# Substitutions in a minibinder against a Stenotrophomonas I42 family protease inhibitor

The starting binder covered a surface made of an exposed strand and its neighbouring loops, some rich in alanine, glycine and proline, and one presenting a tryptophan and an arginine. This surface belonged to the target, a protease inhibitor I42 family protein from Stenotrophomonas. All structures and effects on binding were computed with a model, and none was measured.

Target sequence: MIRPSTTLALLLGLAACQGQPPQTPPTIVHARADSANTLEVGQILEVALEGNAGTGYQWQVVESGQPQLAAIAPSADTATAAPARPGGPVLQRLRFRAEQPGQALLRLEYRRPWERGEPAARTADYRVDVR

Starting 79-residue minibinder: SEVTEEDIKEAVEILEELFNKSGEEYKIEYELVKINGVEYFFYYPLREGEKPKPESILYVPLSQFFLFLENLKESRKKQ

Predicted starting complex, target first:
């Protein structure tokens, strides 16, 4: 008995996409807290928040905006600023790809990551509208 | 350049102690990443059966991380 393989199904899907238009680099939208952030599917939202990791505090994602947003793992593109001195403030950059249309809330909390039961020292909320 | 493999192992042990102070069983997975001449400590605490999530990856300039650790060690000596 011969059954179609998962590999064959994937190849047929790829063939259906051969006529795709040319890709452009994704647009980066710099997040604002005072108004809704409008993105199109495929664009990237960048959040930049000041912190001081020398105290053990870091910004953590507590509401990621799924499924409208998908977090992007930190990389060379997100860690652009070092502190002027050890123990000085730095910007923490976080990026999210717009995946599906809809409204989402992105929420971050400033805490020591291991102090999970304590109130956050600071919070940051971003309203997002993916079109 | 002055940070040794032993320093990193000690740092990871301290982080695991912090994450597990209430009897949890987190393991710290980590990577050192150099970005624009600055070394970063990227890490993700994982419990058994958890999969890494991009939103859960934490990072800190290595110098700030060791400053925090030095301050923590000094605080423990003064208790």
């Amino acid at each position: 008995m011969i059954r179609p393989s998962t590999t064959l199904a994937l190849l047929l899907g790829l063939a259906a996409c051969q006529g795709q238009p040319p890709q452009t680099p994704p647009t980066i939208v710099h997040a604002r807290a005072d108004s809704a952030n409008t993105l199109e599917v495929g664009q990237i939202l960048e959040v930049a928040l000041e912190g001081n990791a020398g105290t053990g505090y870091q910004w953590q994602v507590v509401e990621s905006g799924q499924p409208q947003l998908a977090a992007i793992a930190p990389s060379a593109d997100t860690a652009t600023a070092a502190p002027a001195r050890p123990g000085g403030p730095v910007l923490q950059r976080l990026r999210f790809r717009a995946e599906q249309p809809g409204q989402a809330l992105l929420r971050l909390e400033y805490r020591r990551p291991w102090e999970r039961g304590e109130p956050a020292a600071r919070t940051a909320d971003y309203r997002v509208d993916v079109r | 350049s002055e940070v040794t493999e032993e320093d990193i192992k000690e740092a990871v042990e301290i982080l695991e102690e912090l994450f597990n102070k209430s009897g949890e069983e987190y393991k710290i997975e980590y990577e050192l990443v150099k970005i624009n001449g600055v070394e970063y400590f990227f890490y993700y605490p994982l419990r058994e059966g958890e999969k890494p999530k991009p939103e859960s990856i934490l990072y800190v300039p290595l110098s700030q991380f060791f400053l925090f650790l030095e301050n923590l060690k000094e605080s423990r000596k003064k208790q």

In the binder's first helix, L15, L18 and F19 lay against target W114, while binder E24 and Y26 met target R116. In its third strand, Y59 formed a backbone hydrogen bond to target Q58. From the second helix, Q64 and F68 covered target A53 to G56. Each candidate was made from, and compared with, the best design so far, called the working design.

## 1. Positions 42, 58 and 67

Substituting F to R at position 42, L to K at position 58 and L to I at position 67 was predicted to impair binding. In the second strand, R42 lost the phenylalanine's contact with target P74, whereas K58 still lay against target Q58 and P113, and I67 settled on target G54. Uncovering the proline may have contributed, but no substitution was tested alone.

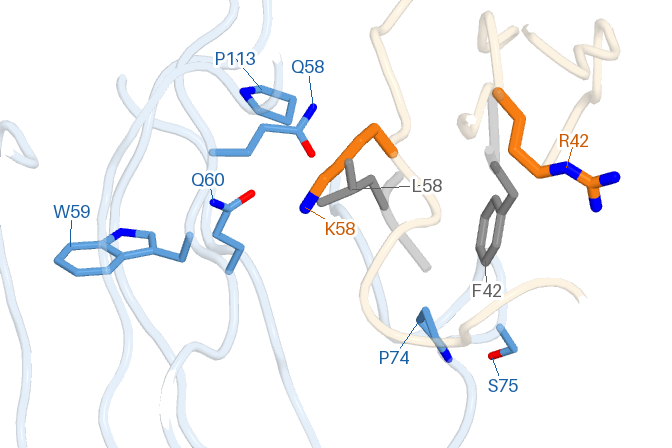
L to K at position 58 and F to R at position 42, with old side chains gray, new ones orange and target residues, including Q58, P74 and P113, blue. Only one of the repeated predictions is pictured each time, with dashes for its possible hydrogen bonds; the description keeps to bonds found in a majority of the models.

## 2. Positions 19, 55 and 64

With F to Q at position 19, E to A at position 55 and Q to E at position 64, predicted affinity fell sharply. Binder Q19 still touched target W114 but lost P113 and the backbone hydrogen bond to R116, and the salt bridge from binder E24 disappeared. Binder A55 stayed on target V61, while E64 exchanged hydrogen bonds to the target backbone at A53 and G88 for one at G87.

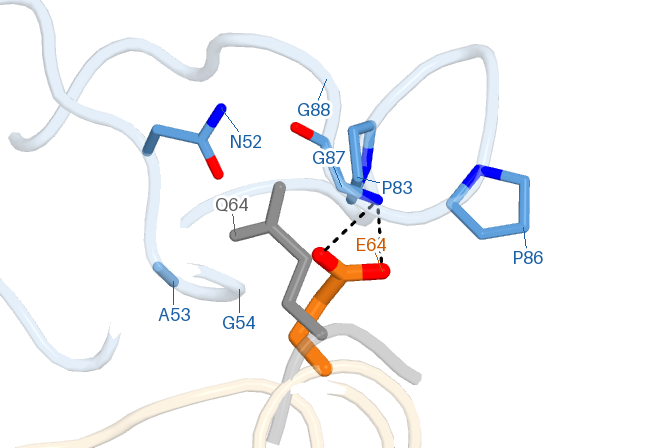
Q to E at position 64, near target A53, P83, G87 and G88.

## 3. Positions 35, 40 and 43

The candidate carrying I to N at position 35, Y to I at position 40 and Y to F at position 43 scored far below the working design. These strand positions lost their contacts with target A76, A79 and Q58, and the binder shifted. Phenylalanine lacked the hydroxyl that had presumably bonded to target Q58.

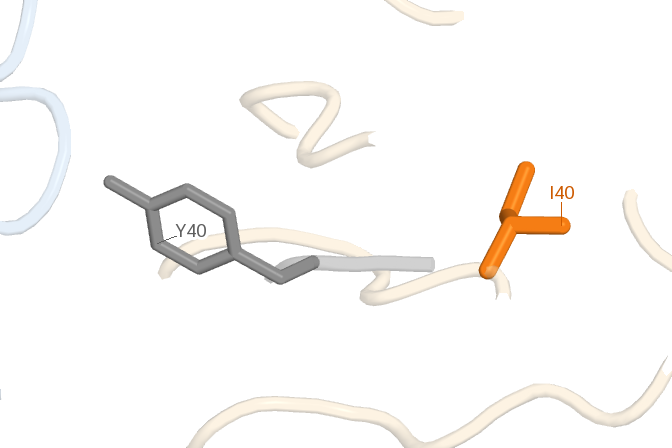
Y to I at position 40, with the old binder laid onto the new pose.

## 4. Position 19

On its own, F to I at position 19 was predicted to be severely damaging. Isoleucine kept the backbone hydrogen bond to target R116 but no longer rested on P113 or W114, and binder Y59 lost its bond to target Q58. The shorter, branched side chain probably could not reach across the proline and tryptophan rings.

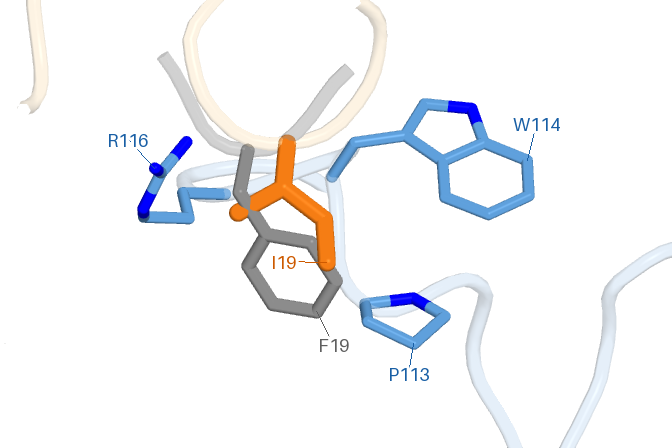
F to I at position 19, beside target P113, W114 and R116.

## 5. Position 71

The substitution N to T at position 71 was predicted to be tolerated, with no clear gain, and was not kept. This second-helix asparagine had only grazed target G54, and threonine made no lasting contact, so there was apparently little to lose.

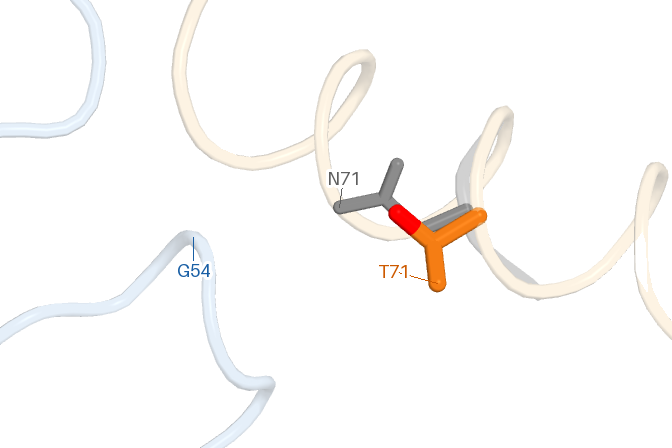
N to T at position 71, near target G54.

## 6. Positions 15, 55 and 59

After L to N at position 15, E to Q at position 55 and Y to N at position 59, the modelled interaction got weaker. Binder N15 withdrew from target W114, while Q55 added contact with target A71. Binder N59 hydrogen-bonded to target T80 but gave up the tyrosine's contacts, including the backbone bond to target Q58. The losses seemingly outweighed the gains.

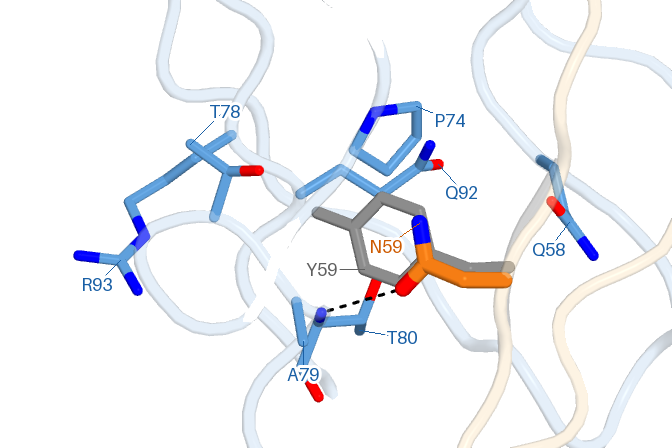
Y to N at position 59, with target Q58, P74, A79 and T80.

## 7. Positions 19, 58 and 59

Combining F to Y at position 19, L to Q at position 58 and Y to P at position 59 lowered predicted affinity. Tyrosine reproduced the phenylalanine's contacts, but the new glutamine lost target P113 and only brushed the target strand. Proline, having no backbone NH, stayed on target P74 without the bond to Q58. The contacts thus suggested that the cost lay in the binder's third strand.

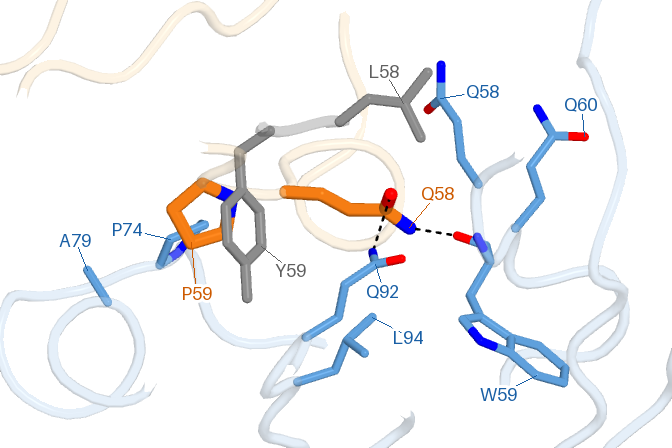
Y to P at position 59 and L to Q at position 58, facing target Q58, W59, Q60 and P74.

## 8. Positions 24, 54 and 59

Together, E to W at position 24, P to F at position 54 and Y to S at position 59 were predicted to be damaging. The uncharged tryptophan could not maintain the salt bridge to target R116, and serine retained only the backbone bond to target Q58. Binder F54 traded target A71 for L11, which evidently did not compensate.

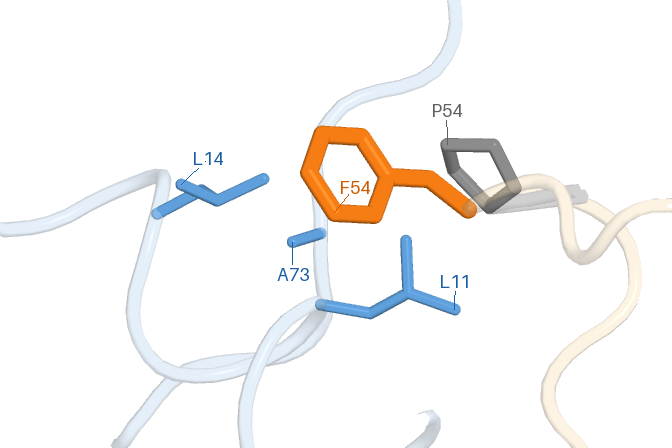
P to F at position 54, near target L11, L14 and A73, with the old binder laid onto the new pose.

## 9. Position 59

The single substitution Y to E at position 59 was predicted to improve binding and entered the working design. Glutamate preserved the backbone bond to target Q58 and the contact with P74. It left target A79 and R93 but hydrogen-bonded to both the backbone and side chain of T80. A carboxylate can accept bonds from an amide and a hydroxyl, and the benefit probably came from doing so while still holding target Q58, which the asparagine in candidate 6 had not.

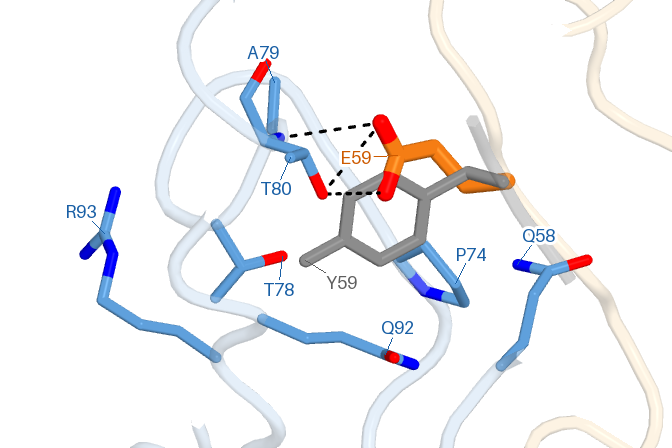
Y to E at position 59, with target Q58, P74, T80 and R93.

## 10. Positions 29, 42 and 52

With E to L at position 29, F to Y at position 42 and P to I at position 52, predicted affinity rose, and all three were carried forward. Each reached the target's N-terminal helix: binder L29 met target L8, Y42 added target L12 while keeping P74, and the loop residue I52 lay against target T7 and L11. Nonpolar surfaces plausibly suited this leucine-rich helix, although the individual contributions were not separated.

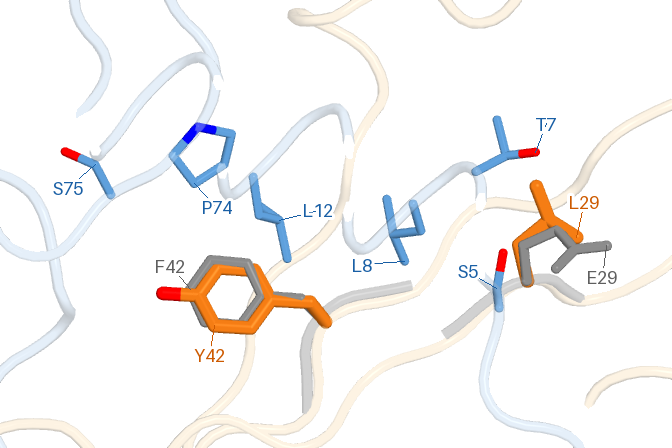
F to Y at position 42 and E to L at position 29, near target L8, L12 and P74, with the old binder laid onto the new pose.

## 11. Positions 56, 66 and 67

The set of S to G at position 56, F to H at position 66 and L to D at position 67 was predicted to be advantageous and was adopted. Of these, only D67 made a lasting contact, with target G54. Elsewhere, binder Y43 settled against target Q58, V60 regained target A53, and Q64 bonded to target N52 while shedding other contacts. These scattered changes did not clearly explain the gain.

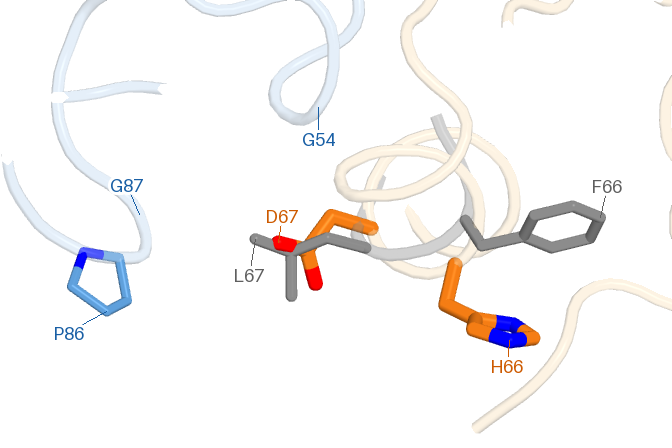
L to D at position 67 and F to H at position 66, with target G54, P86 and G87.

## 12. Positions 19, 31 and 55

A candidate with F to M at position 19, E to K at position 31 and E to L at position 55 scored below the working design. Methionine kept the phenylalanine's partners, binder K31 lost target A9, and L55 moved from target V61 to F96. Binder Y42 also came away from target L12 and P74, and Y43 lost its hydrogen bond to target Q58, so the cost may have been partly indirect.

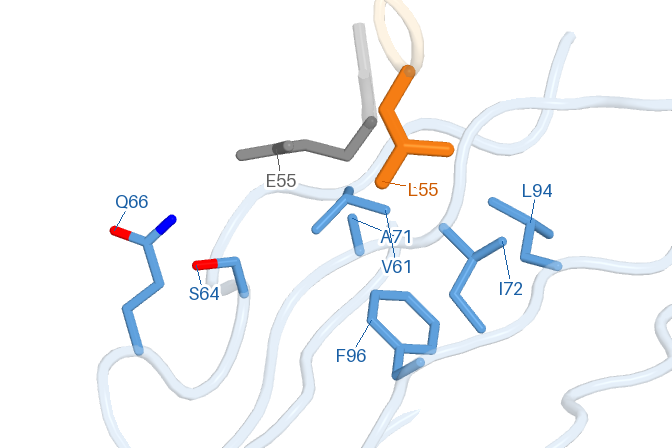
E to L at position 55, among target V61, A71 and F96.

## 13. Positions 5, 57 and 59

Introducing E to D at position 5, I to E at position 57 and E to A at position 59 made the modelled interaction much weaker. Position 5 had scarcely reached the target. Binder I57, however, had nestled among target L8, L11 and L12, and glutamate kept only target P74. Alanine lost the bonds to target T80, and the binder shifted. A charge beside the leucines and the missing carboxylate at position 59 were both plausible causes.

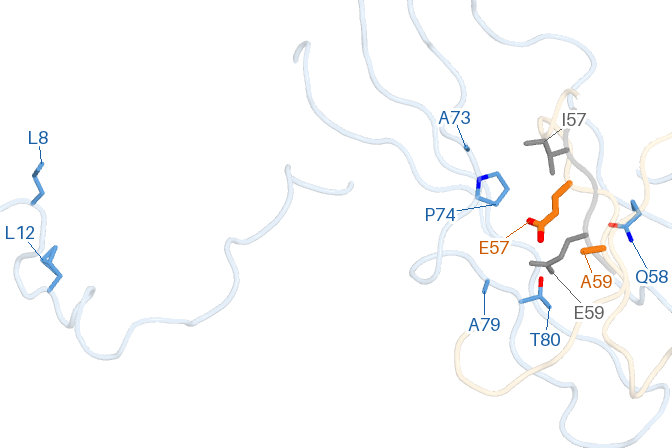
I to E at position 57 and E to A at position 59, with target L8, L12, P74 and T80.

## 14. Positions 42, 58 and 59

Changing Y to F at position 42, L to Y at position 58 and E to P at position 59 was predicted to impair binding. Binder F42 lost target L12, and proline kept a backbone bond to target Q58 but none to T80. A new hydrogen bond from binder Y58 to target Q60 apparently failed to offset these losses.

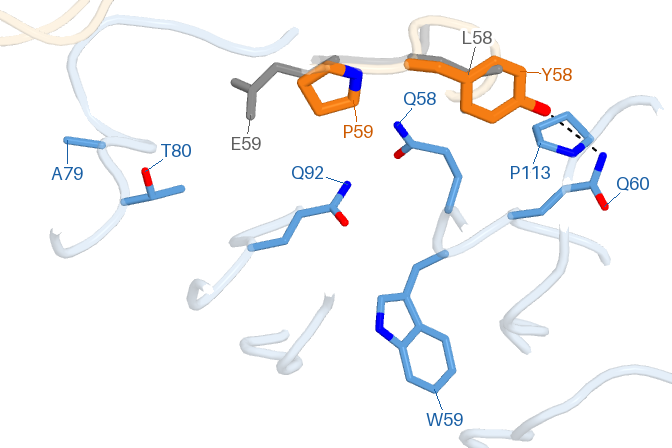
L to Y at position 58 and E to P at position 59, near target Q58, Q60, T80 and P113.

## 15. Positions 19, 55 and 72

Following F to M at position 19, E to K at position 55 and L to W at position 72, predicted affinity fell steeply. Binder M19 and W72 retained their predecessors' contacts around target W114, and K55 kept target V61 but lost A71. Binder Q64 also lost its bond to target N52. Such modest changes left the size of the fall unexplained.

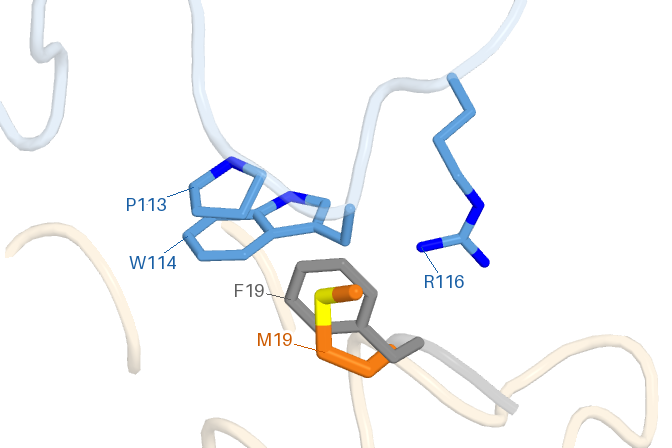
F to M at position 19, beside target P113, W114 and R116.

## 16. Positions 40, 43 and 71

The combination of Y to N at position 40, Y to R at position 43 and N to Q at position 71 scored below the working design. Replacing the second-strand tyrosines removed their packing and hydrogen bonds around target A79, T80 and Q58, a likely source of the decline. Position 71, by now part of the interface, kept target T55 and R112 but lost its bond to the G54 backbone.

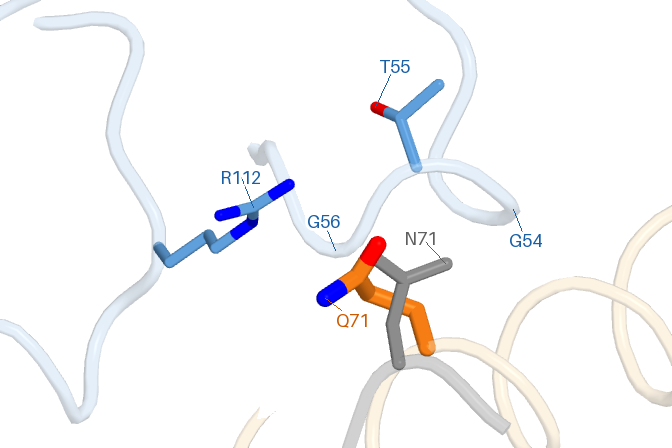
N to Q at position 71, with target G54, T55 and R112.

## 17. Position 59

With E to H at position 59 alone, the modelled interaction got weaker. Histidine kept hydrogen bonds to target Q58 and the T80 side chain and touched Q92, but lost the T80 backbone bond and packing. Binder Y40, Y42 and Y43 also lost contacts. The imidazole seemed to engage the threonine less completely than the carboxylate had.

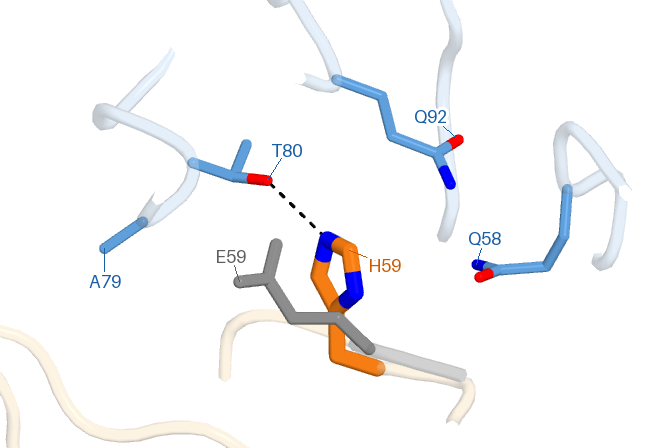
E to H at position 59, near target Q58, T80 and Q92.

## 18. Positions 5, 36 and 52

Substituting E to Q at position 5, N to R at position 36 and I to M at position 52 left predicted affinity about level, and none was retained. Binder Q5 stayed clear of the interface, R36 bonded to the backbone of target A76, and M52 added target L8 to T7 and L11. Contacts lost by binder I35 and Y43 may have balanced these gains.

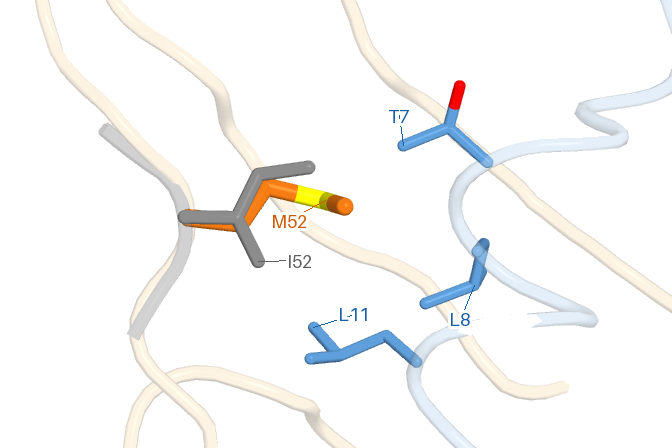
I to M at position 52, against target T7, L8 and L11.

## 19. Position 29

The substitution L to M at position 29 was predicted to be tolerated without benefit, so leucine stayed. By this stage it only skimmed target S5 and L8. Methionine rested on target T6 and L8, while binder I52 lost target T7, suggesting that either nonpolar side chain served at this edge.

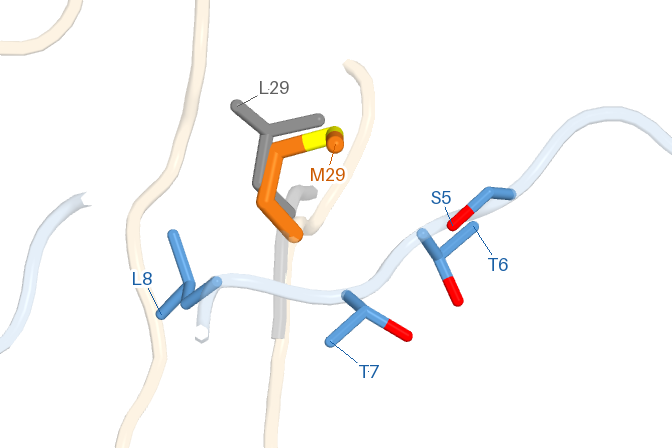
L to M at position 29, alongside target S5, T6, T7 and L8.

## The final design and the target's preferences

Candidate 11 was the best design overall, scoring far above the start with a confidently predicted interface. It combined Y to E at position 59 with the substitutions of candidates 10 and 11.

Final sequence: SEVTEEDIKEAVEILEELFNKSGEEYKILYELVKINGVEYFYYYPLREGEKIKPEGILEVPLSQFHDFLENLKESRKKQ

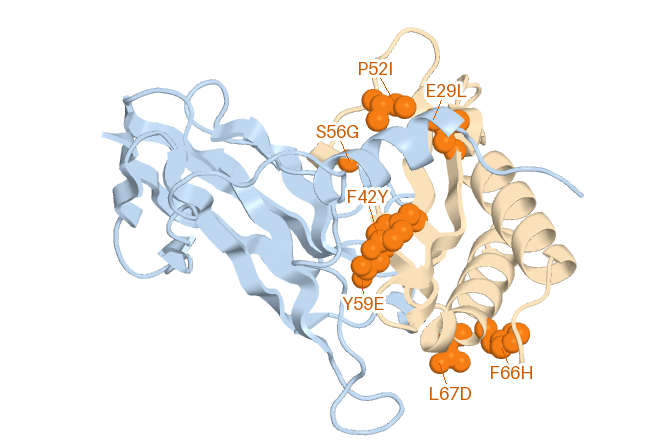
The final complex, with the target pale blue, the binder pale orange and side chains that differ from the start as orange spheres.

The predictions favored phenylalanine at binder position 19, spanning target P113 and W114, and glutamate at position 59, bonding to target T80 while its backbone held Q58. These preferences had the firmest support, because single substitutions isolated them. Binder L15, L18, F68 and L72 added nonpolar cover around target W114, and binder E24 paired with target R116.

On the less direct evidence of combined substitutions, the predictions also favored nonpolar side chains at binder positions 29, 52 and 57, facing the target's leucine-rich helix, and tyrosines at positions 40, 42 and 43. They argued against isoleucine at position 19, a charge at position 42 or 57, and side chains at position 59 that gave up the bonds to target T80. New contacts were generally not predicted to help when established packing or hydrogen bonds were lost in exchange.